Target, the mRNA interferase MazF from Brevundimonas: MIAVTKGDYGKVRPAVVVQSDIYADHTSVTVAMMTTTLTELDDIRITIEPDPTNGLRDTSQVLGDRVQTVRRDRIREVIGELSPQQLTAVNRALALFLGFA

Starting antibody Fv: VH: EVQLQESGPSLVKPSQTLSLTCSVTGDSDTSRARSWIRKFPGNKLEYMGYIIASGITYYHPSLKSRISITRDTSKNQYYLQLNSVTTEDTATYYCARYRFDYWGQGTSVTVSS VL: DIVLTQSPATLSVTPGDSVSLSCRASQSIDDELHWYQQKSHESPRLLIKYVSQSHSGIPSRFSGSGSGTDFTLSINSVETEDFGMYFCQQDDWFGGTFGGGTKLEIK

In silico complex, binder last:
């Protein structure tokens, strides 16, 4: 699930919800932020091309190294979702960055 | 080569609806967002709104009660409708591709009784 | 809404001078601050994206810098074709904003 949310800078931008749907009633939501400023850290930052399903405006990266927890009321709307392959790549990037072994 | 071309009336009366068309050639990529921007006399730019690949639209809050942006992907055309215009809507109107790397030539619209 | 304040409103220079144009945001923004040039009777042209990244085909005399609320477009050795309007723009999911512009004119 991709949603748009206010980050630390007060600007609304896309983020991937990485929290299981089981915790949908939590007052907080954990997300991996997205950016259109592309980098070469391919193992922890996953490049996504825009399409009708994901709702992105332009080529973007999911930042596996920029995970944050925001209040649920900062989630402005859901704009789309990632493919299963893209979700797998994001999960691998998160595990790599967080050191799950 | 990517080209965007605005078309529509150059003169509209107050209280009427302004309707403009953006025709895109040389770019078959319909997945990128398309935007409408206007420039007022005095060189002030206003970002009016945009439409994304899913068809969802986002409008500037000051305009959201009277603006509509739509598209026809089979014609590669994007449309602006601005209701209830006043003389303060007199401007040059542009369409652009996100991230504003391609702009149309602009079309001048005067709102006058 | 984020307000972008550009200064000065008008900057008069002689070709060959180096100049800096200021854009200040009403609140801290991230790296989605962009600069455009608009000459008379032309459409805007993207110069600098993401604060400091030159767009394809833009002369190296144009550069951008800044962070937080304070951003600068620098032009080293202004050429006669550089005169015109310059706008900063921040992008936000629900609507971006443009600064009021700086007019660069010949002294």

The site combined loops and strands of the target. Its R57 lay among residues from both antibody chains, with D58 beside it and P50 and P52 nearby. Target V4, V12, P14 and I79 formed a nonpolar patch, while K11, R13, T36, R76 and E77 offered polar partners. Residues are numbered sequentially along each chain, without an antibody numbering scheme.

All structures and binding effects here are model predictions, and experiments might show something different. Each step was made on the incumbent, the best design up to that point, and compared with it.

The first step combined heavy-chain I52N/A53L with light-chain W93Y. I52 had packed on target G55 and R57, and A53 on P52. W93 had covered the nonpolar patch and R57, and shared a backbone hydrogen bond with V12. Predicted affinity decreased, and the starting design stayed. The variant had no dependable pose, so its contacts could not explain the result.

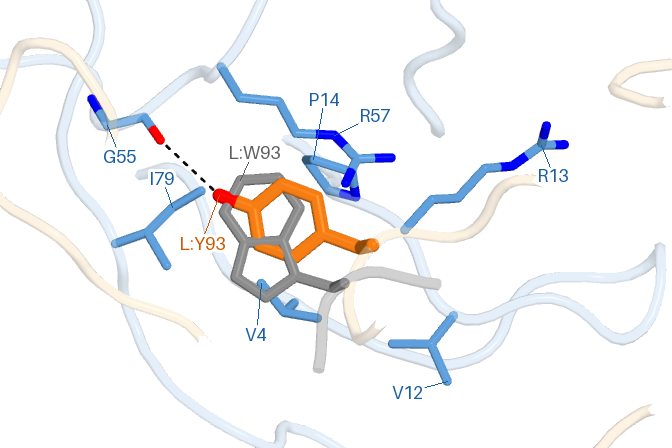
Light-chain W93Y near target V4, V12, P14, R57 and I79, with the old side chain gray, the new one orange and target residues blue. Each close-up shows one of several predicted models, with close polar atoms joined by dashes; the text counts only contacts that most of the models share.

Next came heavy-chain S31G/R32K in CDR-H1, where S31 had rested on target P50 and R32 had formed a salt bridge with D58. The pair increased predicted affinity and was carried forward. G31 only grazed target P50, L56 and R57, while K32 kept the salt bridge and also packed against D58. Lysine may have fitted the acid more closely, or glycine may have eased the loop's conformation; the two effects were not separated.

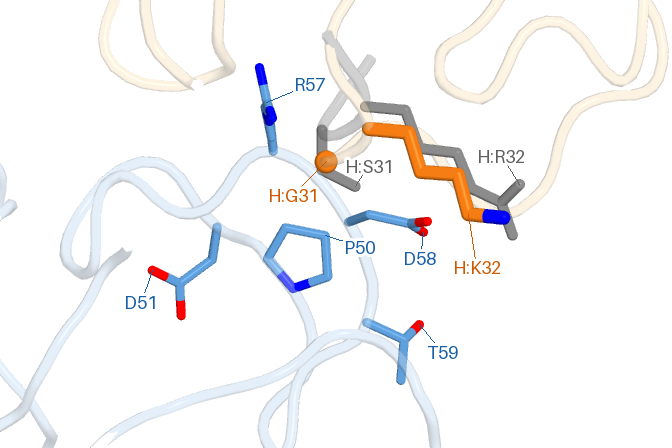
Heavy-chain S31G/R32K with target P50, R57 and D58.

Heavy-chain Y98I replaced a CDR-H3 tyrosine that had hydrogen-bonded to target R57 and packed on R57 and D58. Predicted affinity increased again, and I98 joined the incumbent. Isoleucine gave up the hydrogen bond but retained the packing, and heavy-chain I52 regained contact with R57. The hydroxyl was apparently dispensable, and a smaller nonpolar side chain may have let the arginine settle better among its neighbors.

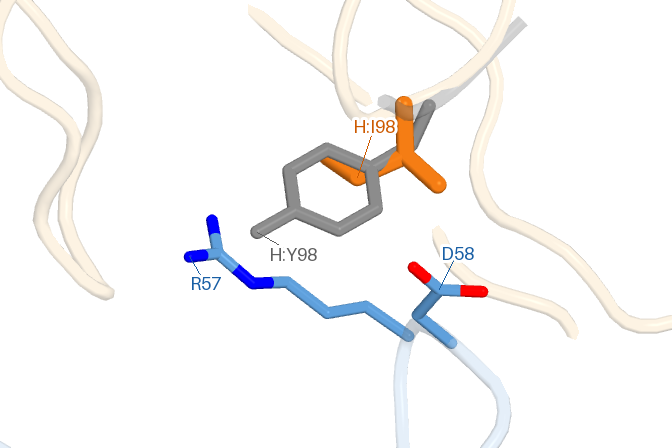
Heavy-chain Y98I beside target R57 and D58.

In heavy-chain K32E/A53G, the lysine being replaced had packed and paired with target D58, and the alanine had lain against D51 and P52. The result was a decrease in predicted affinity, leaving the incumbent in place. E32 put a negative charge close to D58, G53 hardly reached the target, and heavy-chain R99 lost a hydrogen bond to target T36. Charge repulsion and the missing methyl group were both plausible costs.

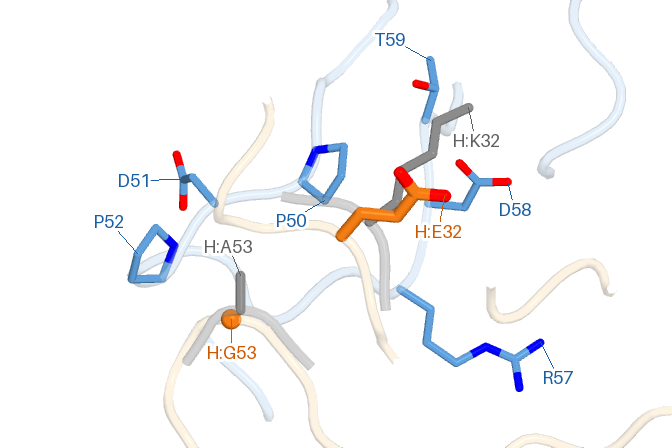
Heavy-chain K32E/A53G with target D51, P52 and D58.

Heavy-chain Y50V was then paired with light-chain I29Y. Y50 had packed on target R57, whereas I29 had made no lasting contact with the target. Predicted affinity decreased sharply, and the pair was dropped. No reliable complex emerged. Valine could have left R57 less well supported, or tyrosine could have disturbed CDR-L1, but neither idea could be checked against contacts.

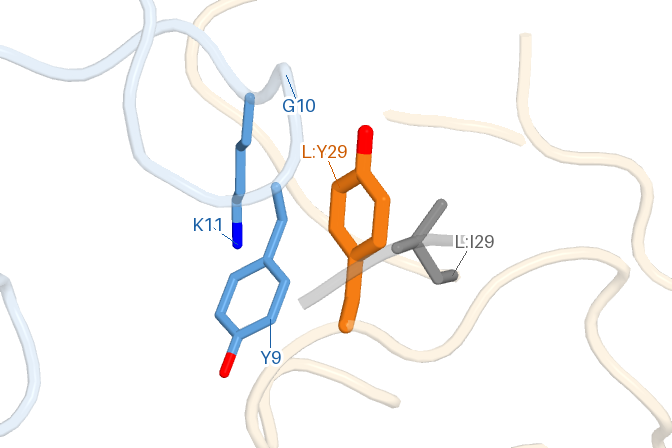
Light-chain I29Y near target Y9, G10 and K11.

The following step joined heavy-chain G31R to light-chain Y50F/D91F. G31 had only brushed the target, light-chain Y50 had hydrogen-bonded to target T36, and D91 had made a salt bridge with R57 and a backbone hydrogen bond with K11. A large decrease in predicted affinity ruled the variant out. R31 reached target E49 and P50, but heavy-chain A53 lost its packing on P52. F50 scarcely met T36, and F91 lay against R57 with no charge to offer it. The new packing probably could not repay the lost polar interactions.

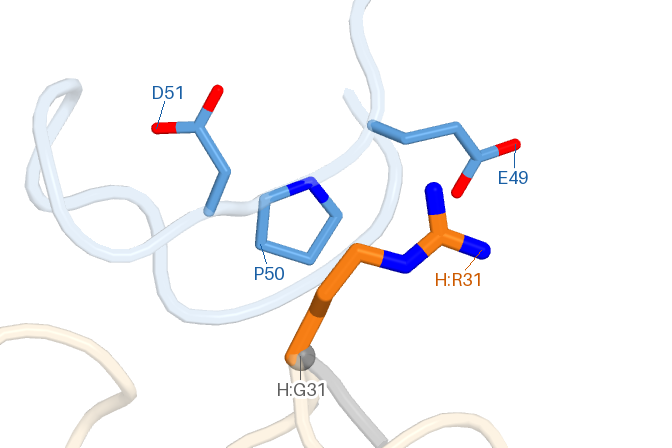
Heavy-chain G31R beside target E49, P50 and D51.

Light-chain D30E/E32D/F94Y made three conservative replacements. D30 had packed on target K11 and paired with R13, E32 had made only glancing contacts, and F94 had rested on V12 and R76. Predicted affinity increased, and all three entered the incumbent. E30 kept the salt bridge to R13, while D32 packed on K11 and formed a salt bridge with it. Y94 preserved the ring's contacts and added packing and a hydrogen bond to target E77. The backbone hydrogen bond of light-chain D91 also moved from target K11 to R57. The gain may have come from giving each basic residue its own acid, from the added hydroxyl, or from both.

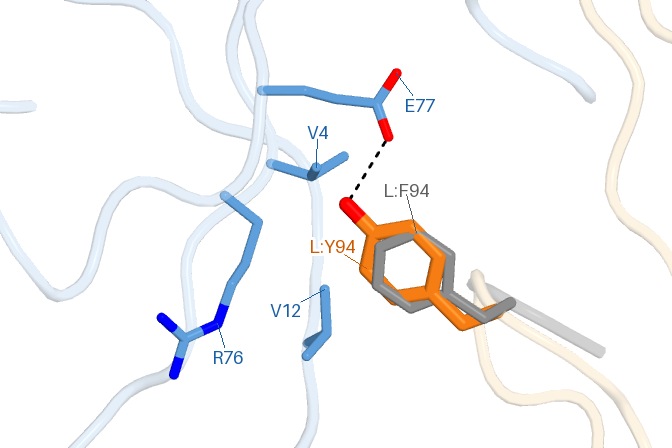
Light-chain F94Y with target V12, R76 and E77.

Heavy-chain Y58E and light-chain D91N followed. Y58 had packed on and hydrogen-bonded to target E77, and D91 had held R57 through a salt bridge and a backbone hydrogen bond. Together they decreased predicted affinity greatly and were discarded. E58 faced the like charge of E77, N91 kept only the backbone bond, and light-chain Y94 lost contact with target R76. Creating a repulsion while removing an attraction was the likely cause, though the share of each was unknown.

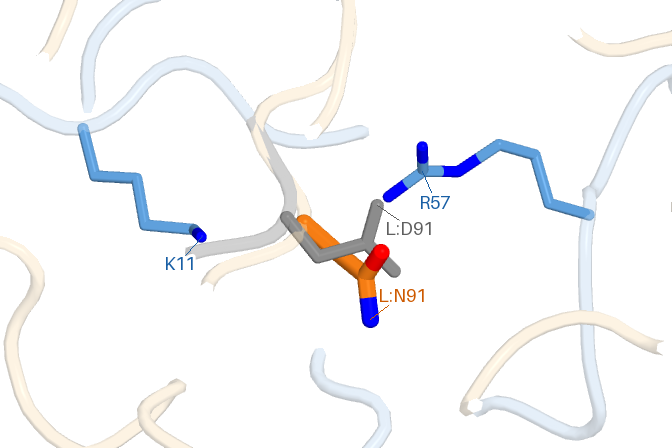
Light-chain D91N with target K11 and R57.

Heavy-chain G31Q/Y50F changed the lightly touching glycine and a tyrosine that, in this incumbent, both packed on and hydrogen-bonded to target R57. Predicted affinity decreased, so neither was kept. Q31 spread over target P50, D51 and P52, and F50 retained the packing without the hydrogen bond. The lost hydroxyl may have mattered more than the added surface, or the loop may simply have preferred glycine.

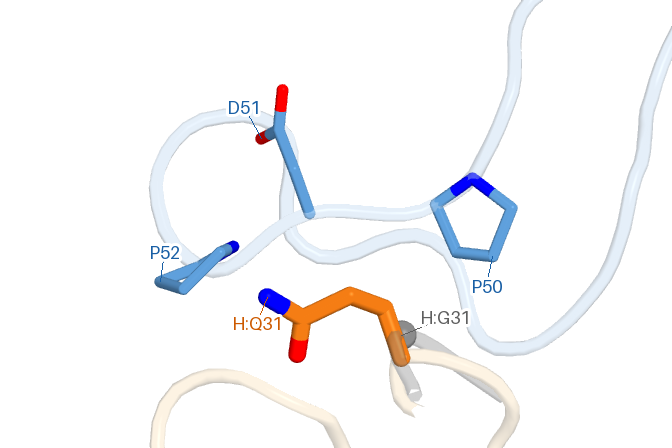
Heavy-chain G31Q beside target P50, D51 and P52.

Another step combined heavy-chain K32F with light-chain Y94I. K32 had paired with target D58, while Y94 had spanned V12, R76 and E77 and hydrogen-bonded to E77. The decrease in predicted affinity was large, and the incumbent stood. F32 packed on target P50 and D58 but could form no salt bridge, and I94 reached only V12. Nonpolar side chains seemed poor substitutes at these partly charged surfaces.

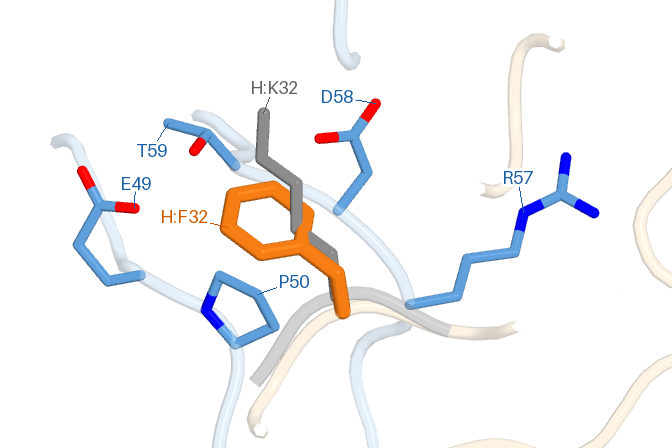
Heavy-chain K32F with target P50, R57 and D58.

Heavy-chain G31S and light-chain E30D restored two starting residues, and were accompanied by light-chain W93I. G31 had skimmed the target, E30 had paired with target R13, and W93 had covered the nonpolar patch and R57. Predicted affinity decreased steeply, and the set was rejected. The complex could not be placed with confidence. Since S31 and D30 had been compatible with the starting pose, suspicion fell on the loss of tryptophan, although this step did not isolate it.

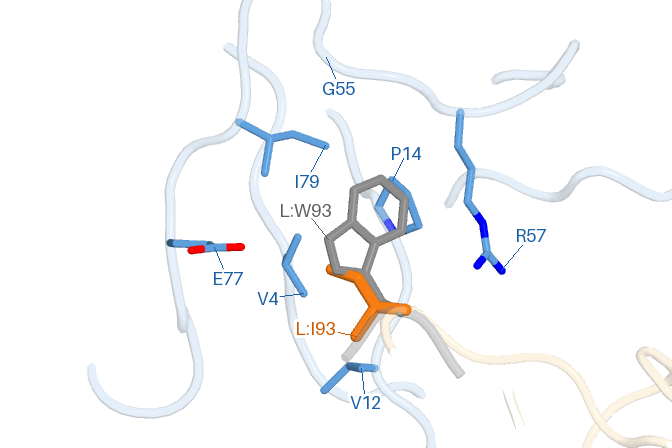
Light-chain W93I near target V4, V12, P14, R57 and I79.

Heavy-chain K32A/R99W replaced both basic residues that formed salt bridges with target D58. R99 had also hydrogen-bonded to T36 and sat close to the like charge of R57. This decreased predicted affinity, and the incumbent was retained. A32 made little contact, while W99 packed on T36 and D58 and hydrogen-bonded to D58. Those neutral contacts probably fell short of compensating an acid left without either positive partner.

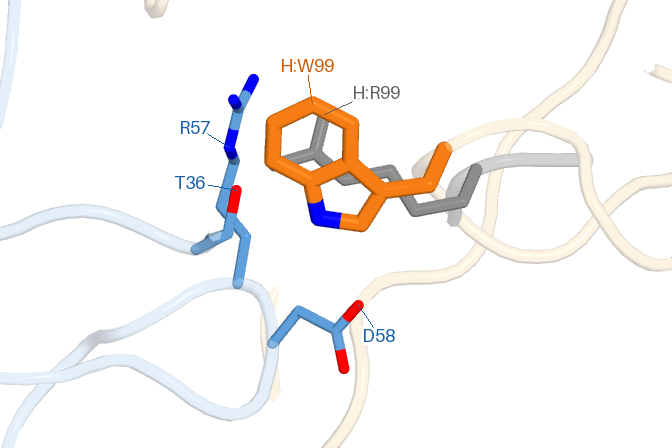
Heavy-chain R99W with target T36, R57 and D58.

Light-chain Y94V was made alone, replacing the ring that lay across target V12, R76 and E77 and hydrogen-bonded to E77. Predicted affinity decreased by a wide margin, and tyrosine stayed. V94 had no persistent target contact, and light-chain D91 lost its backbone hydrogen bond to target R57. A short, branched side chain apparently could not span the gap, and its effect seemed to extend along CDR-L3.

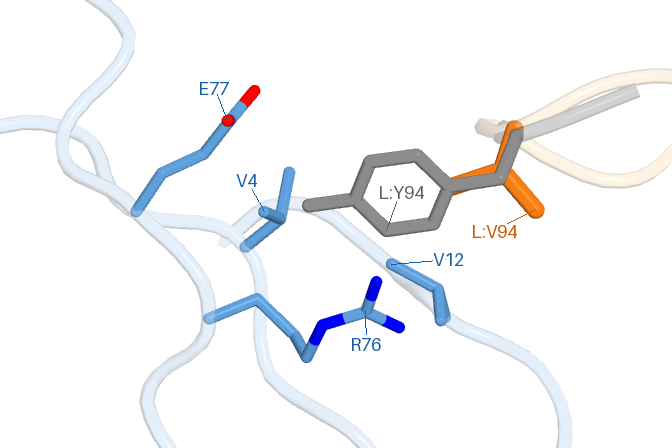
Light-chain Y94V with target V12, R76 and E77.

Heavy-chain G31L/I52W/R99H altered all three heavy-chain CDRs. G31 had lain lightly against the target, I52 had packed on target G55 and R57, and R99 had engaged T36 and D58. A large decrease in predicted affinity followed, and nothing was carried forward. Added bulk at positions 31 and 52 may have crowded the target loop, but with no trustworthy pose that remained conjecture.

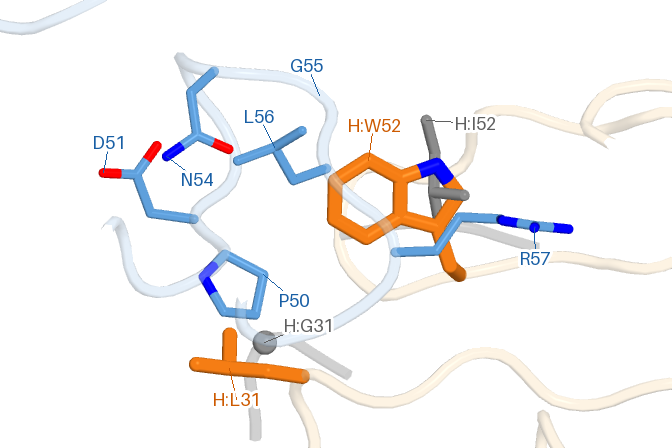
Heavy-chain G31L/I52W near target P50, G55, L56 and R57.

Heavy-chain R99Q with light-chain E30Y replaced the residues that formed salt bridges to target D58 and R13, respectively. Predicted affinity was essentially unchanged, and the incumbent held its place. Q99 packed on and hydrogen-bonded to D58, without arginine's positive charge near R57. Y30 packed on target G10 and K11, and light-chain D92 gained contact with K11. These salt bridges thus appeared exchangeable for other contacts, perhaps helped by heavy-chain K32 remaining, though a gain at one position could have masked a loss at the other.

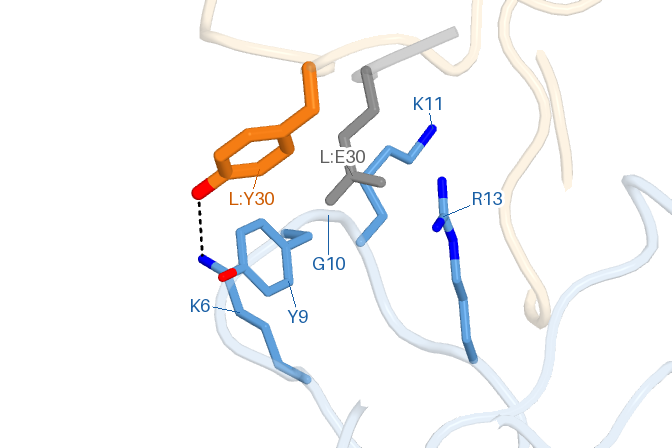
Light-chain E30Y with target G10, K11 and R13.

Light-chain Y94D put an acid in place of the tyrosine that contacted target V12, R76 and E77. Predicted affinity decreased, and the replacement was set aside. D94 formed a salt bridge with R76 but lost the ring's packing and its bond to E77. Hydrogen bonds also disappeared from heavy-chain Y50 and light-chain D91 to target R57, and from heavy-chain R99 to T36. The salt bridge may explain why aspartate cost less than valine, yet it did not appear to make up for the ring.

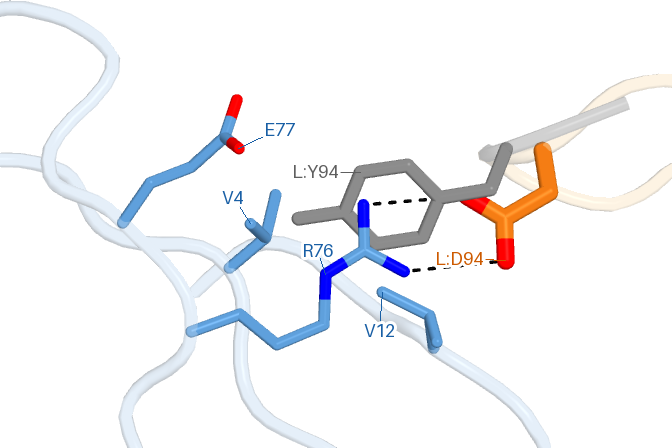
Light-chain Y94D with target V12, R76 and E77.

Heavy-chain Y50L was combined with light-chain D92L/Y94M. Y50 had packed on and hydrogen-bonded to target R57, D92 had made a backbone hydrogen bond to the same arginine, and Y94 had bridged V12, R76 and E77. Predicted affinity decreased heavily, so the incumbent remained. The pose was too uncertain to assign a cause, though the step had removed two rings and an acid from a largely polar region.

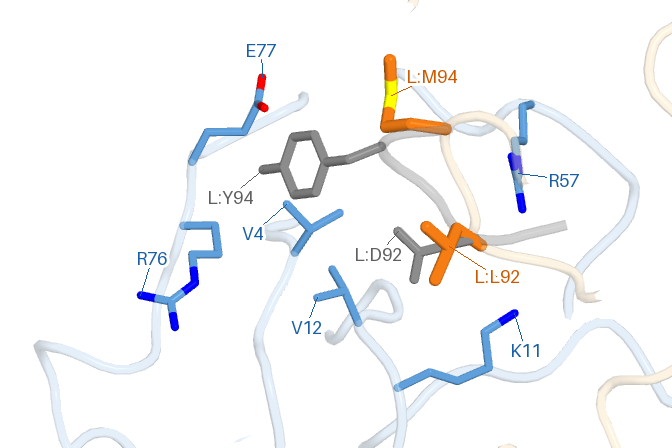
Light-chain D92L/Y94M, laid onto the earlier design's pose, with target V12, R57, R76 and E77.

Light-chain W93L was a lone replacement of the tryptophan that packed on target V4, V12, P14, R57 and I79. It brought a large decrease in predicted affinity and was not kept. L93 reached only V4 and V12. Heavy-chain Y50 and light-chain D91 lost hydrogen bonds to target R57, and heavy-chain Y58 lost its bond to E77. Being nonpolar was evidently not enough: the broad indole ring seemed both to fill the patch and to steady the surrounding contacts, consistent with the variants carrying tyrosine or isoleucine there.

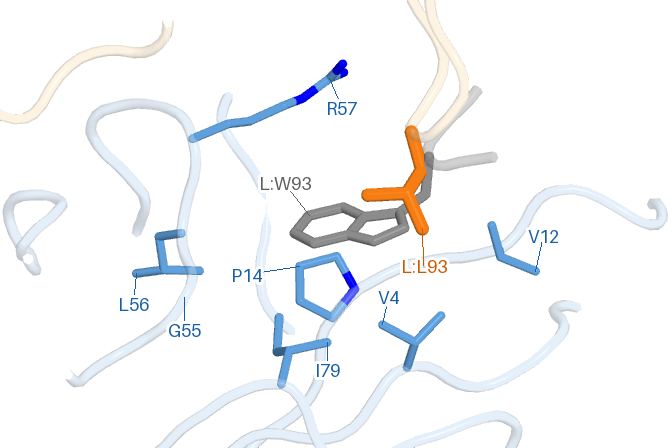
Light-chain W93L with target V4, V12, P14, R57 and I79.

The best design overall carried heavy-chain S31G/R32K/Y98I and light-chain D30E/E32D/F94Y. Its predicted affinity was far higher than that of the start, and its modelled interface was moderately confident.

Final antibody Fv: VH: EVQLQESGPSLVKPSQTLSLTCSVTGDSDTGKARSWIRKFPGNKLEYMGYIIASGITYYHPSLKSRISITRDTSKNQYYLQLNSVTTEDTATYYCARIRFDYWGQGTSVTVSS VL: DIVLTQSPATLSVTPGDSVSLSCRASQSIEDDLHWYQQKSHESPRLLIKYVSQSHSGIPSRFSGSGSGTDFTLSINSVETEDFGMYFCQQDDWYGGTFGGGTKLEIK

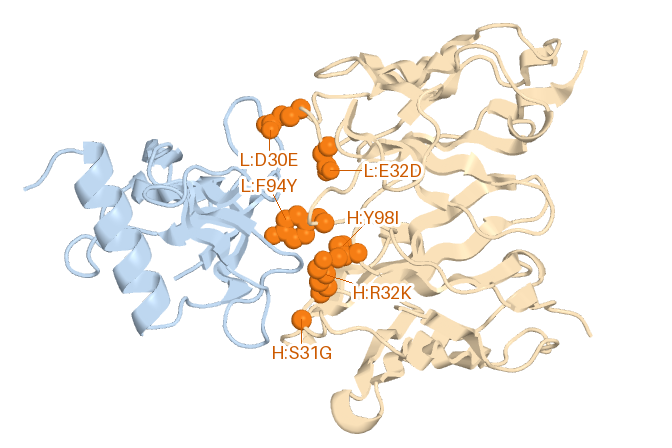
The whole final complex, with the target pale blue, the binder pale orange and side chains that differ from the start as orange spheres.

The predictions favored a binder that surrounded target R57 and set aromatic rings on the neighboring surface. The firmest evidence, from single replacements, supported tryptophan at light-chain 93 over the nonpolar patch, tyrosine at light-chain 94 across V12, R76 and E77, and isoleucine over tyrosine at heavy-chain 98. Combined replacements suggested keeping light-chain D91 and heavy-chain Y50 and I52 around target R57, heavy-chain Y58 at E77, and a positive residue at heavy-chain 32 facing D58. Glycine at heavy-chain 31 and an acid at light-chain 32, facing target K11, belonged to favored combinations, while heavy-chain 99 and light-chain 30 showed some latitude. The predictions disfavored acids next to target D58 or E77, loss of the charge opposite R57, and smaller aliphatic side chains in place of the CDR-L3 rings.